# Tuning a minibinder against an actinomycete decarboxylase

The starting design was a 70-residue, three-helix minibinder that sat against its target mainly through its first two helices and the loop following them. The target was 2-oxo-4-hydroxy-4-carboxy-5-ureidoimidazoline decarboxylase from Actinomycetes. All structures and outcomes here were computed predictions, and none came from an assay.

Target sequence: MTTTRDTLLGCLSVPRWADDVLAGQPYADRPALLRAADAAARELTDEELDQALASHPRIGERGGERSRREQAGVDPAAGDTAERLAAGNAAYEERFGRVFLIRAAGRDAEEILGELDRRLRNDDVAERAEAVGNLREIALLRLEASL

Starting binder: SELSIFERYARMAEIALEIARENPDNPEIRDPAYNFLIDAWAFLSQFASDLLLPEEVQEEARRRYEERNQ

This is the structural model for those sequences.
Amino acid sequence: MTTTRDTLLGCLSVPRWADDVLAGQPYADRPALLRAADAAARELTDEELDQALASHPRIGERGGERSRREQAGVDPAAGDTAERLAAGNAAYEERFGRVFLIRAAGRDAEEILGELDRRLRNDDVAERAEAVGNLREIALLRLEASL
Amino acid sequence: SELSIFERYARMAEIALEIARENPDNPEIRDPAYNFLIDAWAFLSQFASDLLLPEEVQEEARRRYEERNQ
């Protein structure tokens, strides 16, 4: 089982992590590759976290406003939810200087809003730890989908 | 049974790309449709839900995002 450096960087934009995973190739199977990728991602440094999140796409305010207006015209409750999520993301980024990331699969929007509110109350050390864990989880989901 | 907000945004992003491609000579339709695609993709990516989009849609959105932000 092998993958490419470009595929790995698309999952998590951290060159050390990508190179660590490549160094262990070939892997016996998909679970072995994923276990190695997870182990390497547990070693993320603060600098690697900042680098990965700085390159992450952000919602444009004007374009995001149009999307929310269109949804509100179809389903006002869904438009309100999208607006609350956008406001939470903006507040998080203002406080911590990085984008908010969370795995949305298996959670509804109220659950994600609750997590936003809870994480906004974390101190910097606690929140960096949560951000690393979420980024690792997201990277593994993306890697699994690429295989 | 009801589509989540993430699934709705993904469906709307796919539709926006179709609209943009069907109207290449009408910037009043084309340009907002591409902007919606980019913003929907960025929203989905922030919640690790970009995988709800076909790979081609993700690639187009990423390419246009990079062009818009350079």

Binder helix 1 lay against target Thr81, Ala82 and Ile112. Helix 2 met the target loops around Pro57 and Ile102, the following loop reached target Arg142, and helix 3 contributed binder Tyr65. Each mutant was built on the best design so far, called the reference, and compared with it.

## 1. F6Y

Binder Phe6 rested against target Ala104 and Ile112. After F6Y, the binder was predicted to hold the target more loosely than the reference did. No reliable pose emerged, so the idea that the added hydroxyl suited this nonpolar patch poorly remained a guess.

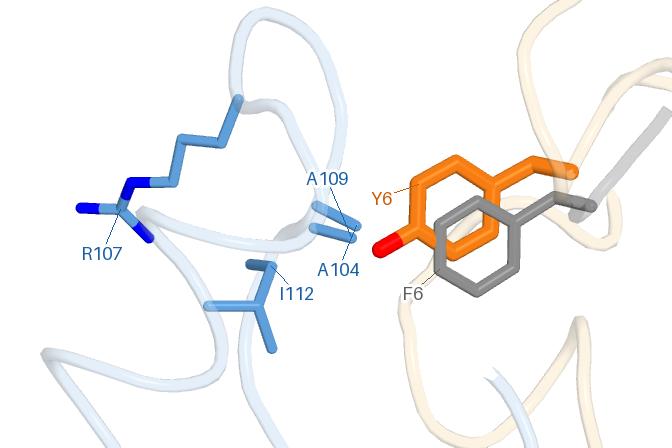
F6Y beside target Ala104, Ala109 and Ile112, with the old side chain gray, the new one orange and target residues blue. Here and below, any dashes link polar atoms that lie close in one sampled model; the text counts only contacts that most of the models share.

## 2. E2Q, D39L and F43Y

Binder Glu2 had no lasting contact, Asp39 touched target Gly63 and hydrogen-bonded to the Gly64 backbone, and binder Phe43 lay on target Ile59 and Leu85. With these replacements, predicted affinity decreased. The mutant could not be placed with confidence, and no single replacement could be blamed.

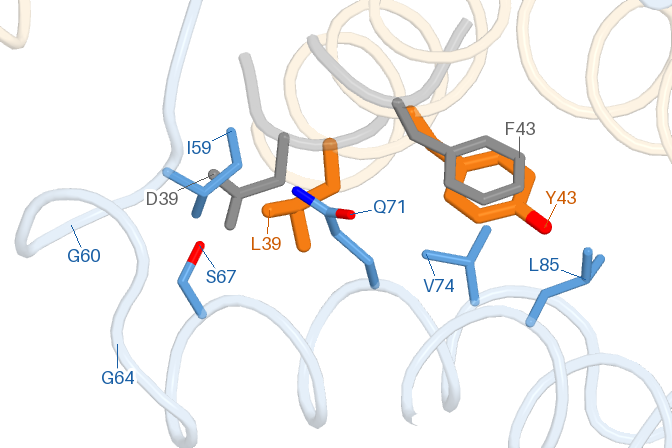
D39L and F43Y near target Ile59, Gly64 and Leu85.

## 3. I5F, S49L and D50E

Binder Ile5 touched target Thr81 and Ala82, Ser49 grazed target Ala104, and Asp50 formed a salt bridge with target Arg142. The sequence containing all three replacements was predicted to bind far more tightly and became the reference.

Phe5 kept isoleucine's partners and added target Ala78, Leu85 and Ala109. Leu49 settled on target Ala104 and Ala105, while Glu50 preserved the salt bridge. Nearby, binder Phe6 traded target Ala104 for Ala109, and binder Tyr9 moved from target Ala82 to Ser67. Broader hydrophobic coverage probably helped, though no replacement was tested alone.

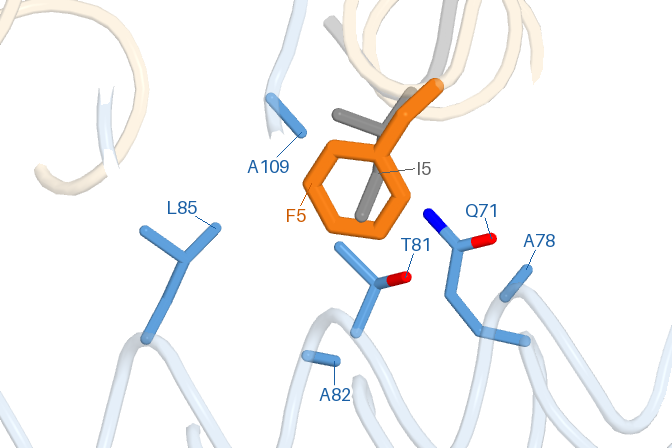
I5F among target Ala78, Thr81, Ala82, Leu85 and Ala109.

## 4. Y9E

Binder Tyr9 now leaned on target Ser67 and hydrogen-bonded to it. Checked in silico, Y9E looked like an upgrade, and it was carried forward. Glu9 hydrogen-bonded to both target Ser67 and Gln71, and that glutamine also gained bonds to binder Arg8 and the Phe5 backbone. The smaller carboxylate apparently let a polar network form around Gln71.

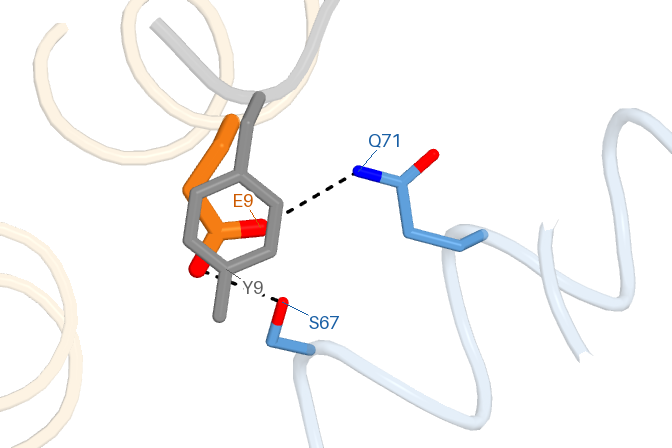
Y9E with target Ser67 and Gln71.

## 5. F47Q

Binder Phe47 sat against target Ile102, Ala104 and Ile112, with a hydrogen bond between its backbone and that of Ala104. After F47Q, the modelled grip was looser than the reference's. Gln47 lost the backbone bond and the contact with target Ile112, suggesting that a polar amide filled this hydrophobic site poorly.

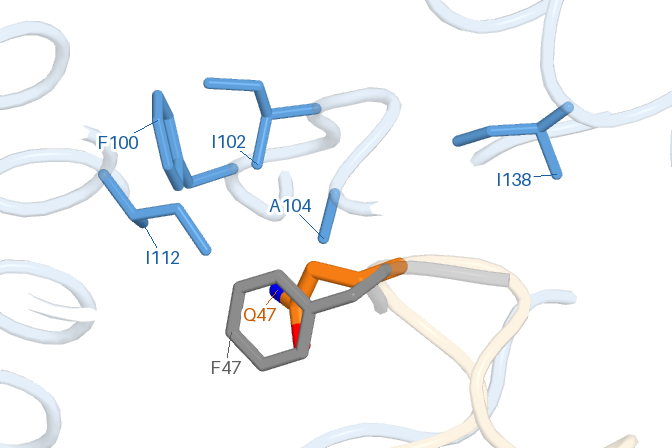
F47Q beside target Ile102, Ala104 and Ile112.

## 6. R8A, M12I and F43Q

Binder Arg8 contacted target Gln71 and Val74, Met12 lay along target Glu70 and Gln71, and Phe43 touched target Ile59. In this mutant, computed affinity fell sharply. Ala8 had no stable partner, Ile12 only brushed target Gln71, and binder Phe5 and Glu9 lost their hydrogen bonds to it. Gln43 still reached target Ile59. Loss of the polar network was a plausible cause, but the replacements' effects could not be separated.

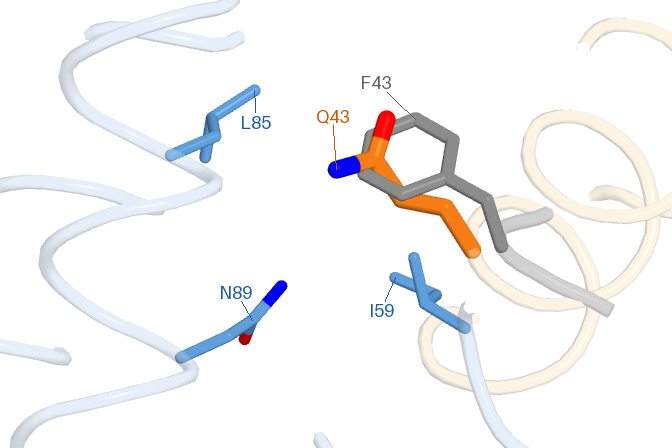
F43Q near target Ile59, Leu85 and Asn89.

## 7. F36R, F47W and Y65W

Binder Phe36 covered target Arg66 and Ser67, and Phe47 occupied its site by target Ile102. Binder Tyr65 lay on target Pro57 and hydrogen-bonded to the Arg58 backbone. The sequence containing these replacements was predicted to bind more loosely.

Arg36 gained a salt bridge with target Glu70. Trp47 reached target Leu85 and Asn89 but lost the Ala104 backbone bond, and Trp65 scarcely met target Arg58. The new contacts seemingly did not repay the lost hydrogen bonds.

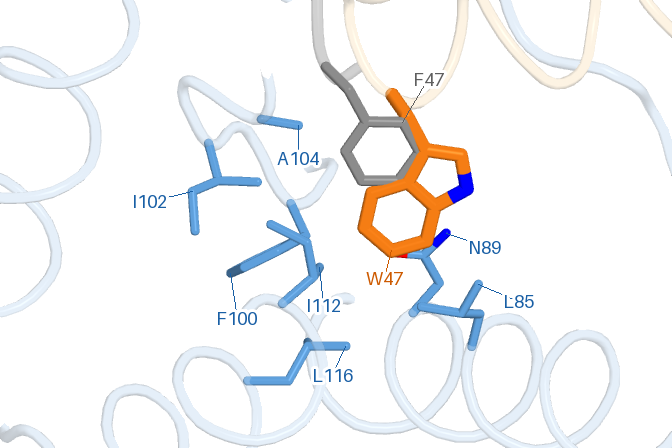
F47W among target Leu85, Asn89, Phe100, Ile102 and Ile112.

## 8. F5M, F36L and Q46I

Binder Phe5 spanned the patch around target Ala82, and Phe36 covered target Arg66 and Ser67. Binder Gln46 hydrogen-bonded to target Asn89 and the backbones of Phe100 and Ile102. In silico, the combination looked like a downgrade.

Met5 kept only target Ala78, Thr81 and Ala82, and Leu36 made no consistent contact. Ile46 retained the main-chain bond to target Ile102, but its hydrocarbon side chain could not replace the amide's bonds. Any of these losses could have mattered.

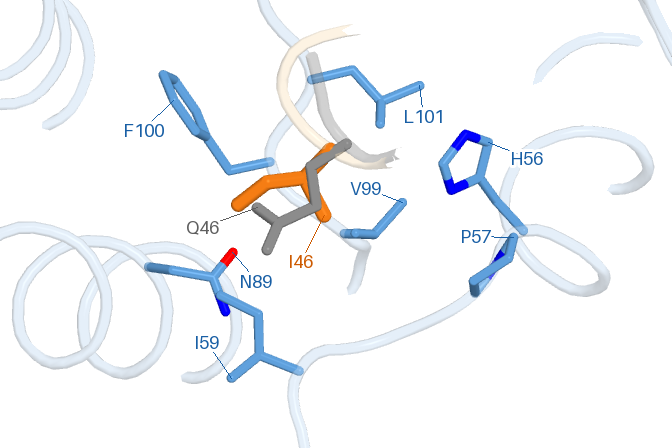
Q46I near target Ile59, Asn89, Phe100 and Leu101.

## 9. F43E

Binder Phe43 rested on target Ile59. After F43E alone, the binder was expected to hold on more loosely than the reference. Glu43 only skimmed target Ile59 and Ser67, probably because a charged group that prefers water made a poor partner for isoleucine.

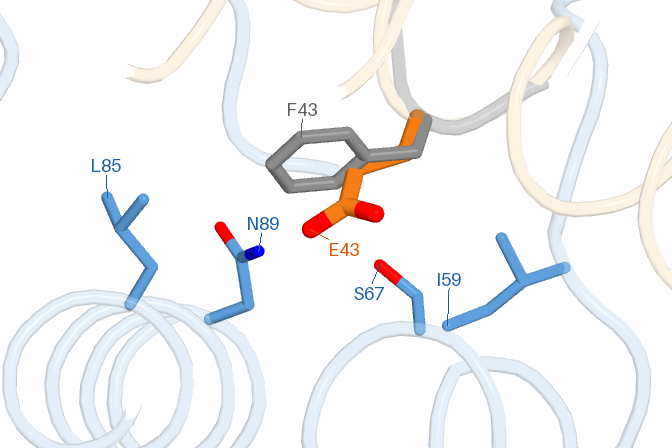
F43E with target Ile59, Ser67, Leu85 and Asn89.

## 10. F36L, L51E and Y65V

Binder Leu51 lay against target Leu141, Arg142 and Ala145, Phe36 against target Arg66 and Ser67, and Tyr65 against target Pro57 and Arg58. With all three replaced, predicted affinity dropped far below the reference's. Leu36 and Val65 made only glancing contacts, and Glu51 found no steady partner despite the nearby target arginine. Thinning the packing at separate sites likely added up.

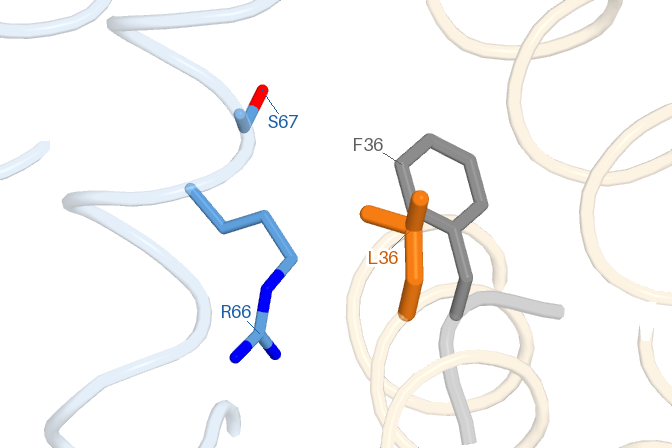
F36L beside target Arg66 and Ser67.

## 11. D39T

In the reference, binder Asp39 touched target Ile59 and Gly63 and hydrogen-bonded to the Gly60 backbone. The sequence containing D39T bound more loosely in the prediction. Thr39 kept only target Gly63. Aspartate's carboxylate was probably better shaped to reach the backbone of this glycine-rich loop.

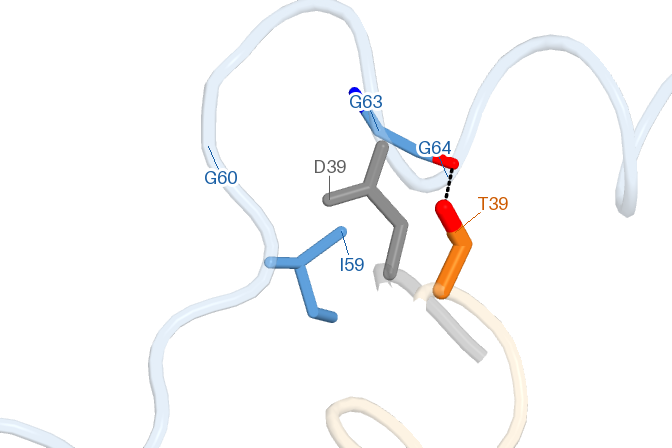
D39T by target Ile59, Gly60, Gly63 and Gly64.

## 12. A48F

Binder Ala48, just after helix 2, touched target Ile138. Checked computationally, A48F looked like a step down. The ring added contacts with target His56 and Leu101, but the pose shifted, and binder Phe5 and Arg8 lost their hydrogen bonds to target Gln71. Making room for the ring seemed to cost contacts elsewhere.

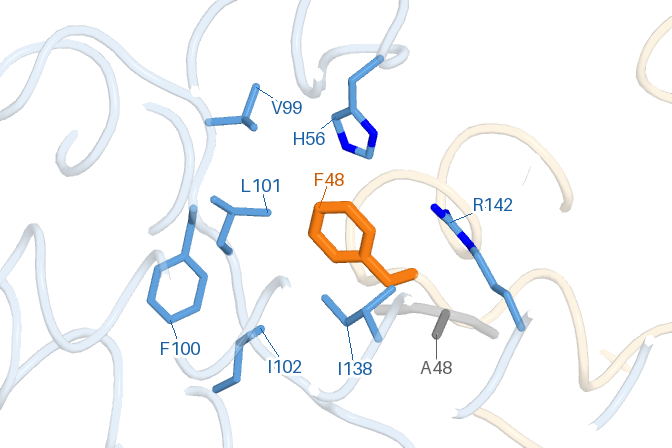
A48F among target His56, Leu101 and Ile138.

## 13. D39Q, A48Y and Y65W

Binder Asp39 and Tyr65 bonded to the target backbone at Gly60 and Arg58, respectively, while binder Ala48 met target Ile138. After these replacements, the predicted hold was far looser. There was no trustworthy pose to explain why, although crowding at binder position 48 would have been consistent with A48F.

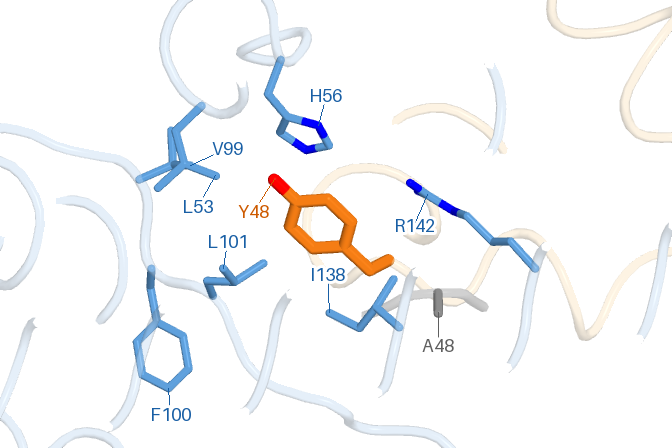
A48Y near target His56, Leu101, Ile138 and Arg142.

## 14. E9V

Binder Glu9 hydrogen-bonded to target Ser67 and Gln71. With E9V, computed affinity decreased greatly. Val9 hardly reached target Gln71, and binder Phe5 and Arg8 lost their bonds to it, with Arg8 pairing with target Asp75 instead. Unlike tyrosine or glutamate, valine offered no side-chain hydrogen bond, which likely undid the network.

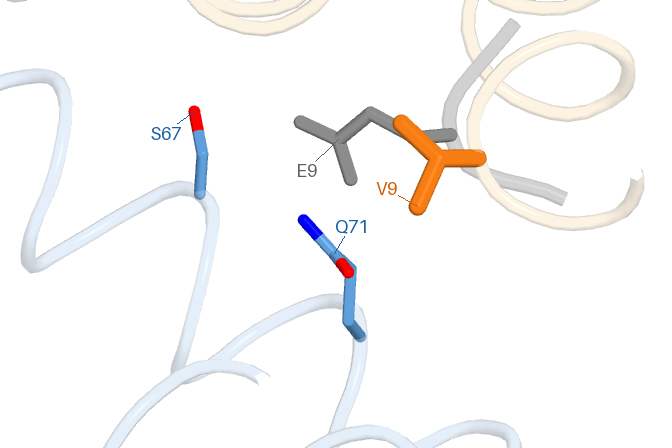
E9V with target Ser67 and Gln71.

## 15. F6Y, F47L and R68V

Binder Phe6 touched target Ala109 and Ile112, Phe47 shared that isoleucine, and binder Arg68 grazed target Arg58 through Gly60. The sequence containing these replacements was predicted to bind far more loosely. No dependable pose was available to show why, though F6Y had already fared worse alone in the starting design.

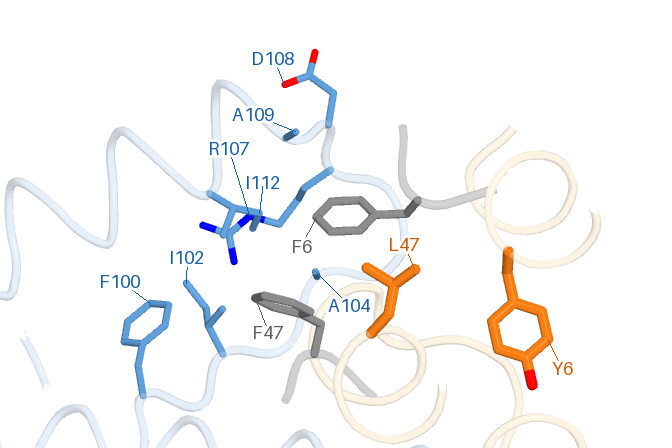
F47L and F6Y, laid onto the reference's pose, near target Ile102, Ala104, Ala109 and Ile112.

## 16. A42N

Binder Ala42 nestled against target Pro57 and Ile59. In silico, A42N looked like a large downgrade. Asn42 kept only the proline contact, and binder Phe5 and Arg8 again lost their bonds to target Gln71. A larger, polar side chain probably did not fit where a methyl group had sat.

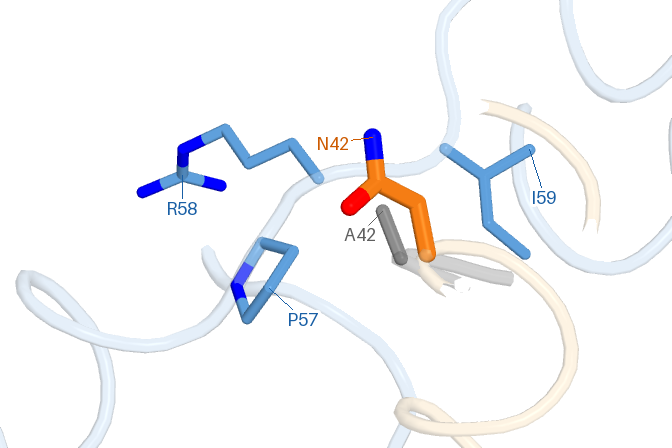
A42N beside target Pro57, Arg58 and Ile59.

## 17. A48G

Binder Ala48 still rested on target Ile138. After A48G, the binder was predicted to hold on more tightly than the reference, and the replacement was kept. Gly48 only brushed target Ile102, Ile138 and Arg142, so added packing did not explain the gain. Glycine may have eased crowding or loop strain, in keeping with the poorer showing of mutants carrying bulky rings here.

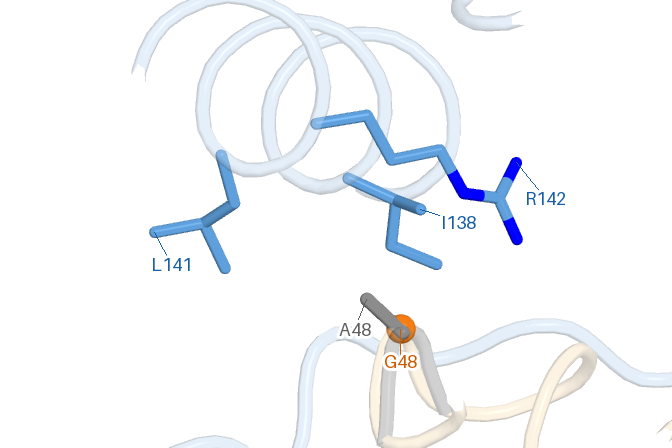
A48G near target Ile138, Leu141 and Arg142.

## The final design and what the target wanted

The best design carried I5F, Y9E, A48G, S49L and D50E. It was predicted to bind far better than the start, with a confidently modelled interface.

Final binder: SELSFFEREARMAEIALEIARENPDNPEIRDPAYNFLIDAWAFLSQFGLELLLPEEVQEEARRRYEERNQ

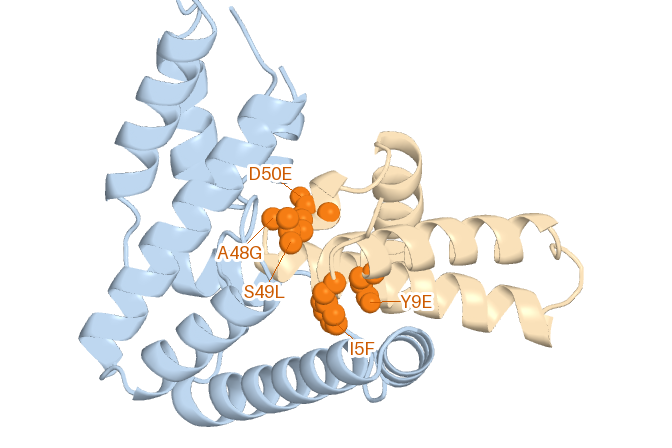
The final complex, with the target pale blue, the binder pale orange and side chains that differ from the start as orange spheres.

The predictions favored phenylalanine at binder positions 5, 6, 43 and 47, against the nonpolar surfaces around target Leu85, Ile112, Ile59 and Ile102. Binder Phe36, Leu49, Leu51 and Tyr65 extended the packing, although these positions, like position 5, were only changed in combinations.

Among polar residues, they favored binder Glu9, which worked with Arg8 around target Gln71, and binder Asp39 against the target's glycine-rich loop. The best design also retained hydrogen bonds from binder Gln46 and a salt bridge from position 50 to target Arg142. Small residues were preferred at two binder sites, alanine at 42 and glycine at 48.

The predictions argued against bulk at those small sites, polar replacements for binder Phe6, Phe43 or Phe47, and valine at position 9. Many losing mutants shed hydrogen bonds to target Gln71 even when the replacement lay outside helix 1, so a new local contact had to be weighed against the whole interface.